# Editing a minibinder against a CinA C-terminal domain-containing protein

The target was a CinA C-terminal domain-containing protein from Lactobacillaceae.

Target sequence: MDIPTLAKYLAKWKLTLTSAESLTSGTFQTHLAATPEAHDIYPGGFITYATEAKTKILGVPETVIDKCGVVSEEVAKKMAQQARKLAGTHFALGFTGAGGPTPLNGEPVGTVCIGVADRNTSIAKTYHFKGDPESIMAQSRQAGVDLLVSYLAI

Starting binder: SNETITTTGEAEIEDKGKKLVLEAELNQKGDKAFIIVLIREKSDPEPKVGIPVNLPLERDENGKLVIDVAQEDELKESLAEAIEEFHDKVAKEN

A model of the two together, with the target as the first chain:
């Protein structure tokens, strides 16, 4: 399923989606915003590229970042949880990872954690992508869609 | 099988003097299930509220997928909140 198809599904069911994006730097939201359904499903979102922005903008606890690392499933889930809460959406995605060209905090280039959150539940998954930074971002966006699709059992 | 099984359903309720239609889609894939419910007034074909509910399934002793009893309470609470959201949206439009 691609982003245009996901947007049609969300609009059909009156569901809303946002994201908190680190390495993908808003490009997931850009693709979502470009859909005809955007006005109905996407209120806006968050770009938290720097570590401190995750706390200052989203309220991700510094203790979680310090304990789990900025590239972790725990941080990806917290980013999604906070984005969903602040934007008032049904779902949110959280993207954090080492987009390159150099490793981040000991994580190899291409290590990406993606979280999905709804009101009561969240999940996350770790991915190991290859390629240059633009390719890693594109793979991250598609993996975010795939994770949400899996979460919805569709 | 790794295929999604989709079940749909519809129910009518009366709440706060309004006749509401609940239209549901249950998707099942492996051990996962997700219910989405739309709420509209019976007189209005356009739904106003969607309700997503994550619904883990269990297999009984015969291998049949059944709803975990603990999740029934979450579904009821989610539905009650969504009906309240529907009324709030209608009130703001009026």
């Amino acid at each position: 399923m691609d982003i245009p198809t996901l947007a049609k599904y969300l609009a059909k069911w009156k569901l809303t989606l946002t994201s908190a994006e680190s390495l993908t730097s808003g490009t997931f939201q850009t693709h979502l915003a470009a859909t005809p359904e955007a006005h109905d499903i996407y209120p806006g979102g968050f770009i938290t590229y720097a570590t401190e922005a995750k706390t200052k903008i989203l309220g991700v606890p510094e203790t979680v970042i310090d304990k789990c690392g900025v590239v972790s499933e725990e941080v990806a889930k917290k980013m999604a949880q906070q984005a969903r809460k602040l934007a008032g959406t049904h779902f949110a995605l959280g993207f954090t990872g080492a987009g390159g060209p150099t490793p981040l905090n000991g994580e190899p280039v291409g290590t990406v954690c993606i979280g999905v959150a709804d009101r009561n539940t969240s999940i996350a998954k770790t991915y190991h992508f290859k390629g240059d930074p633009e390719s890693i971002m594109a793979q991250s966006r598609q993996a975010g869609v795939d994770l949400l699709v899996s979460y919805l059992a569709i | 099988s790794n295929e999604t099984i989709t079940t749909t359903g519809e129910a009518e309720i009366e709440d706060k003097g309004k006749k509401l239609v609940l239209e549901a889609e249950l998707n099942q894939k492996g051990d996962k299930a997700f219910i989405i419910v739309l709420i509209r007034e019976k007189s209005d074909p356009e739904p106003k509220v969607g309700i997503p509910v994550n619904l883990p399934l269990e297999r009984d002793e015969n291998g049949k997928l059944v709803i975990d009893v603990a999740q029934e309470d979450e579904l009821k609470e989610s539905l009650a909140e969504a009906i309240e959201e529907f009324h709030d949206k209608v009130a703001k439009e009026n």

All structures and binding effects described here were predicted by computer rather than measured.

## Trial 1

E74Q neutralized a glutamate in the binder's helix that hydrogen-bonded to target N120. Predicted binding was essentially unchanged, and the starting design was kept. Q74 rested against N120 without the bond, suggesting that neither bond nor charge mattered much.

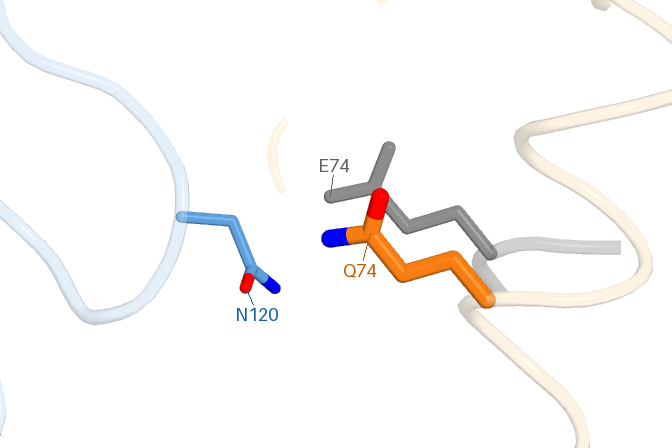
E74Q near target N120, with the old side chain gray, the new one orange and target residues blue. Throughout, dashed lines are the polar contacts of just the one model drawn; a bond that most other predictions lack is treated as absent in the text.

## Trial 2

K32S, P47G, G50A and D88E came together. K32 had grazed target S150 and A153, P47 lay against K14, G50 made a backbone hydrogen bond to H90, and D88 had no lasting contact. The variant ranked far lower and was discarded. It could not be placed reliably on the target, leaving the cause unresolved.

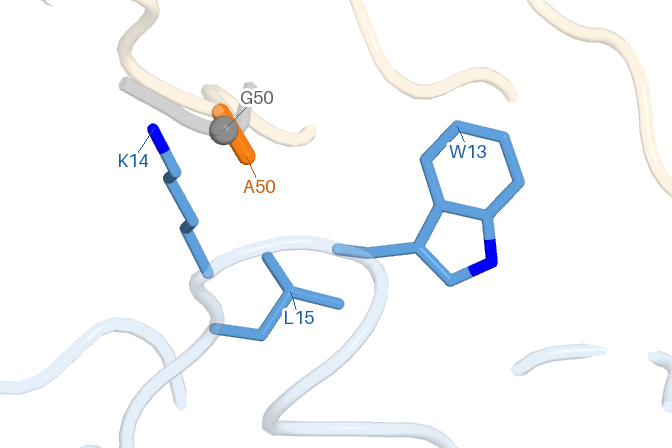
G50A with target W13, K14 and L15.

## Trial 3

F34G removed a ring on binder strand 3 that lay against target F91, Y151 and L152. Predicted binding was greatly reduced, with no dependable binding geometry. The starting interface apparently relied on this hydrophobic contact, and F34 stayed.

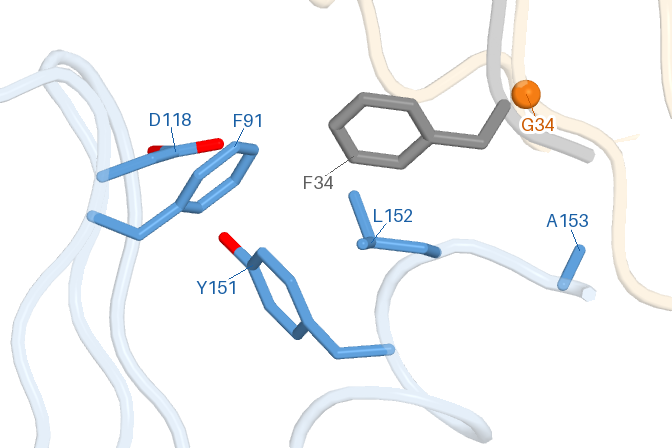
F34G with target F91, Y151 and L152.

## Trial 4

N54K, E74D and E81Q altered residues that had hydrogen-bonded to target Y151, hydrogen-bonded to N120 and formed a salt bridge with R119, respectively. The combination scored below the starting design and was dropped. K54 only leaned on Y151, D74 lost touch, and Q81 hydrogen-bonded to R119. Weaker polar pairing may have been responsible.

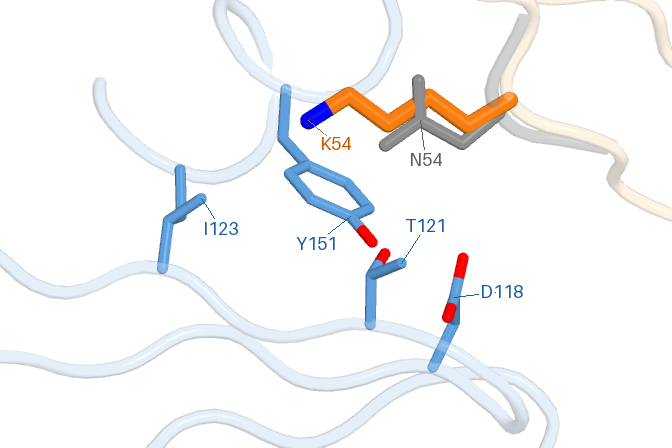
N54K with target D118, T121 and Y151.

## Trial 5

T4I replaced a binder loop threonine that hydrogen-bonded to the backbone of target A153. It was predicted to destabilize the complex and was not kept. I4 touched target I154, while binder K29 left A153. The hydrophobic contact probably did not repay the lost hydroxyl bond.

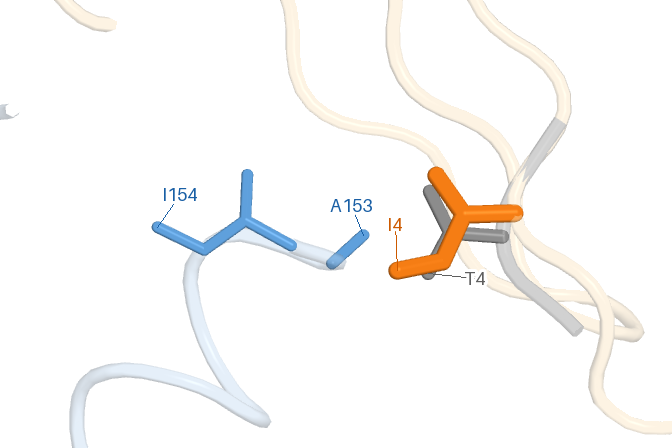
T4I with target A153 and I154.

## Trial 6

This trial combined E25D, F34M, I36K and P47R. E25 had bonded to and rested on target W13, F34 covered F91, Y151 and L152, I36 nestled among Y9, W13 and L15, and P47 touched K14. The result was inferior by the score and was set aside.

M34 retained the ring's partners, but D25 lost the W13 bond and R47 made no lasting contact. K36 bonded to Y9 but left L15, and binder E46 lost its salt bridge to K14. A charge in the hydrophobic patch was one plausible cost.

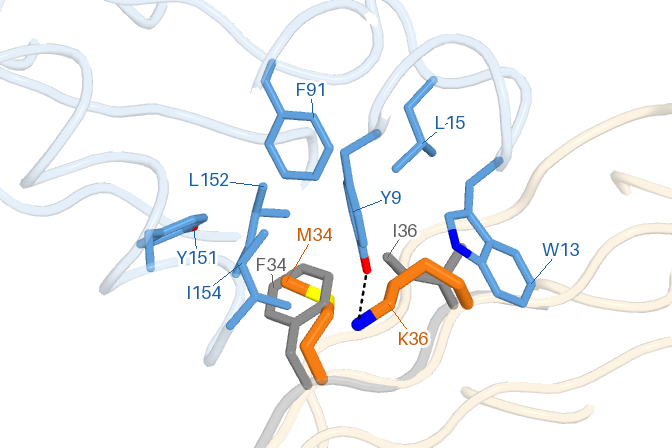
F34M and I36K with target Y9, W13, L15, F91 and L152.

## Trial 7

F34M, P47A, N54D and E81D changed the residues facing the target's F91 patch, K14, Y151 and R119, respectively. The variant ranked lower, so the starting design remained. M34 lost F91, A47 lost K14, and D81 hardly reached R119. D54 bonded to N120 but sat near target D118, where like charges may have repelled.

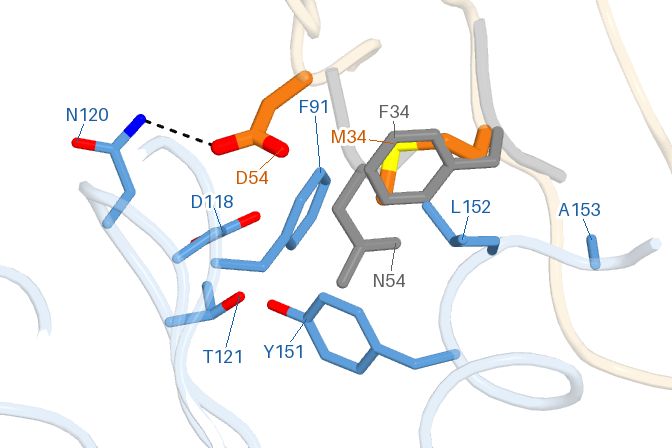
F34M and N54D with target F91, D118, N120 and Y151.

## Trial 8

K29R, F34G and N54S replaced a lysine resting on target A153, the ring against F91, Y151 and L152, and the asparagine bonded to Y151. The design scored far below the start and was abandoned. No reliable arrangement emerged, echoing F34G alone on this background.

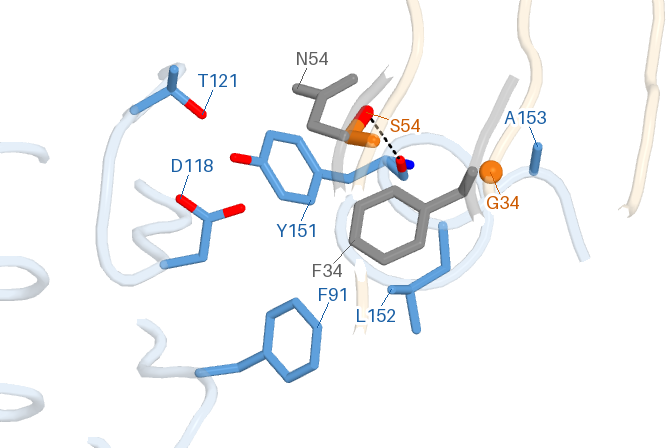
F34G and N54S with target F91, Y151 and L152.

## Trial 9

K29R, I36F and I51T were tried together. K29 had touched target A153, I36 contacted Y9, W13 and L15, and I51 had no regular partner. Predicted binding improved, and all three edits entered the best design so far.

F36 kept the isoleucine's partners and also reached L152 and I154. R29 and T51 only brushed the target, while binder E77 gained a salt bridge to R119. Fuller coverage of the hydrophobic patch seemed the likeliest benefit, although I36F was never tested alone.

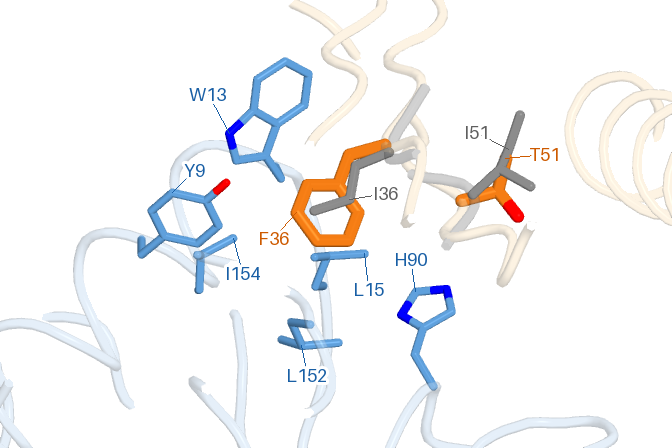
I36F and I51T with target Y9, W13, L15, H90, L152 and I154.

## Trial 10

N54S shortened the strand 4 residue hydrogen-bonded to target Y151. It was inferior by the score to the best design so far and was dropped. S54 merely skimmed D118, and the bridge from binder E77 to R119 vanished. In this setting, serine apparently could not reach Y151.

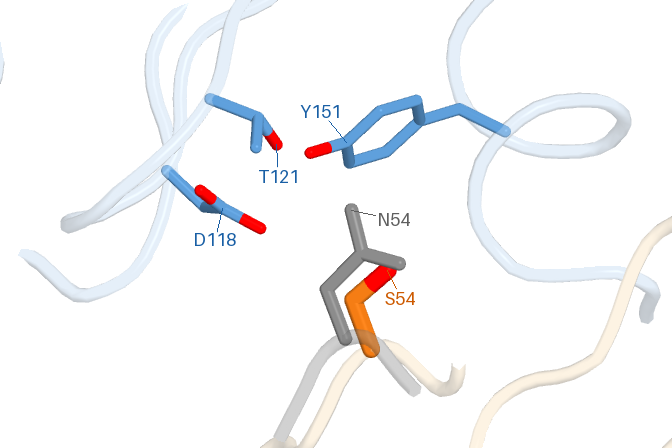
N54S with target D118, T121 and Y151.

## Trial 11

E81D shortened a helix residue that formed a salt bridge with target R119. The variant ranked about level and was not adopted. D81 kept the bridge, although one from binder E74 to R119 was lost. Either acid seemed adequate here.

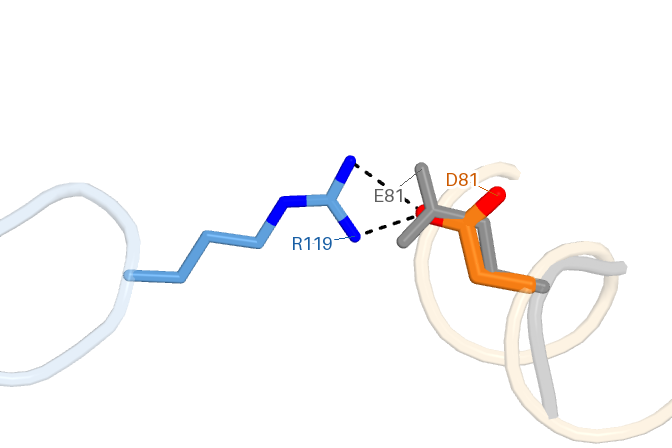
E81D with target R119.

## Trial 12

N27Y, V37L and E77F came next. N27 had bonded to target Y9 and touched A153 and I154, V37 grazed W13, and E77 paired with R119. The set was predicted to destabilize the complex severely and was rejected.

Y27 preserved the asparagine's contacts and L37 still grazed W13, but F77 only lay against R119, and binder E25 lost a bond to Y9. Losing the charge pair may have contributed, though the contacts did not explain so large a fall.

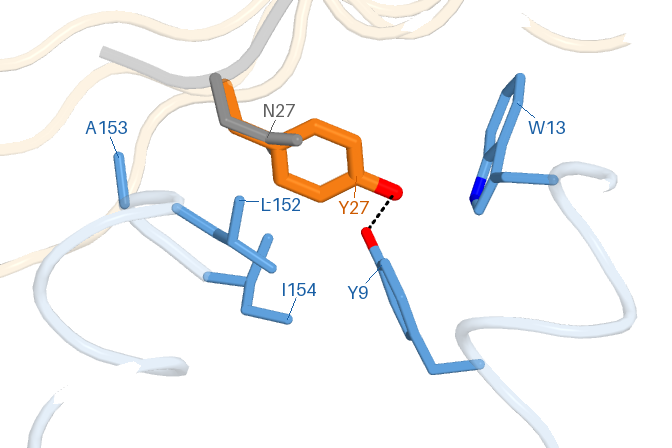
N27Y with target Y9, A153 and I154.

## Trial 13

P52A replaced a strand 4 proline lying against target L15, H90 and F91. The variant scored above the best design so far and took its place. A52 kept L15 and F91 but left H90, so its contacts offered no clear explanation. Alanine has the backbone NH that proline lacks and may have suited the strand better.

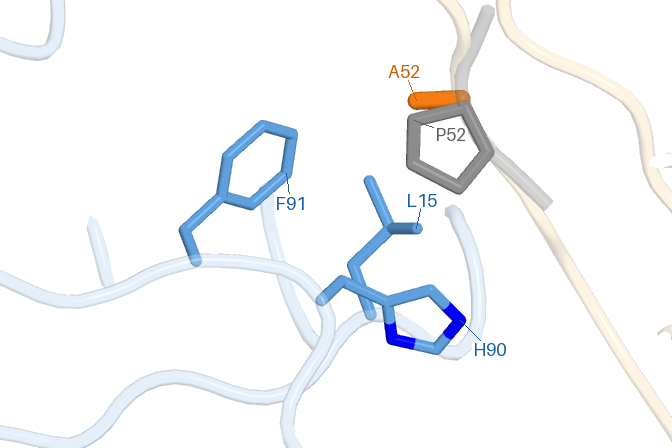
P52A with target L15, H90 and F91.

## Trial 14

F34N put a polar amide in place of the ring contacting target F91, Y151 and L152. Predicted binding was reduced, and F34 stayed. N34 touched only L152. New hydrogen bonds from binder E25 to Y9 and N54 to the Y151 backbone apparently did not offset the lost packing.

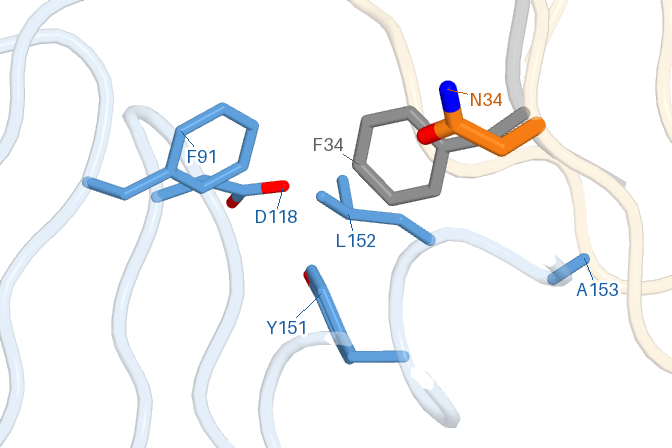
F34N with target F91, Y151 and L152.

## Trial 15

E25Q, F34Q and F36V changed the glutamate on target W13 and both rings, which together covered Y9, W13, L15, F91, Y151, L152 and I154. The design ranked lower and was discarded. Q25 and V36 touched only W13, and Q34 only L152. Giving up both rings probably left too little hydrophobic contact.

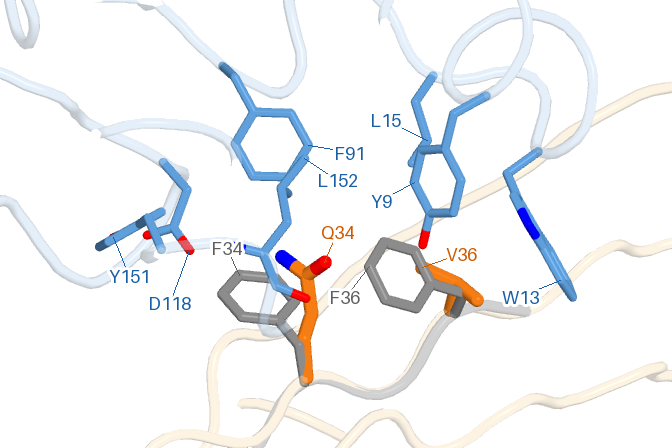
F36V and F34Q with target Y9, W13, L15, F91 and L152.

## Trial 16

E25A, F34G, N54S and E81D were combined. E25 had rested on target W13, F34 covered F91, Y151 and L152, N54 by now only brushed D118, T121 and Y151, and D81's predecessor paired with R119. The variant was superior by the score, and all four edits were kept.

A25 and D81 retained their partners, while G34 hardly met the target. S54 lay against Y151 and bonded to its backbone. Binder N27, E74 and E77 gained hydrogen bonds to the A153 backbone, T121 and N120, respectively. With F36 and A52 now present, removing the ring may have let the binder settle differently, but no edit could be credited alone.

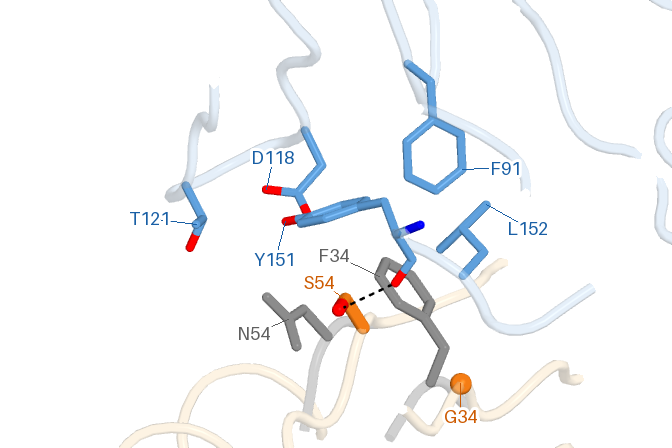
F34G and N54S with target F91, T121, Y151 and L152.

## The final design and the target's preferences

Trial 16 gave the best design overall, carrying E25A, K29R, F34G, I36F, I51T, P52A, N54S and E81D. It ranked far higher than the start, with a confidently predicted interface.

Final binder: SNETITTTGEAEIEDKGKKLVLEAALNQRGDKAGIFVLIREKSDPEPKVGTAVSLPLERDENGKLVIDVAQEDELKESLADAIEEFHDKVAKEN

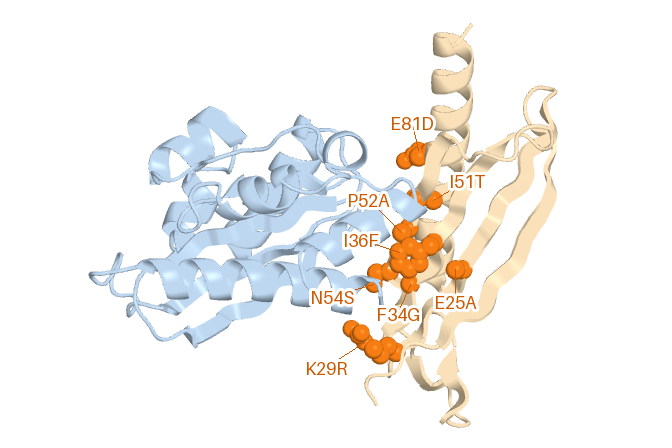
The final complex, with the target pale blue, the binder pale orange and side chains that differ from the start as orange spheres.

The predictions favored an aromatic residue at binder position 36, covering target Y9, W13, L15, L152 and I154, supported by A25 and L38 on W13. Alanine was preferred to proline at 52, against L15 and F91. Around this core, binder G50 bonded through its backbone to H90, while polar N27, R29 and S54 bonded to the backbone of A153, I154 and Y151, respectively. Acids at 77 and 81 paired with target R119.

The predictions disfavored losing the hydroxyl at binder position 4, and combinations that put lysine or valine at 36, an acid at 54 near target D118, or a ring at 77. Positions 34 and 54 depended on context: glycine and serine each scored lower alone, and were favored only together with E25A and E81D in a binder already carrying F36 and A52.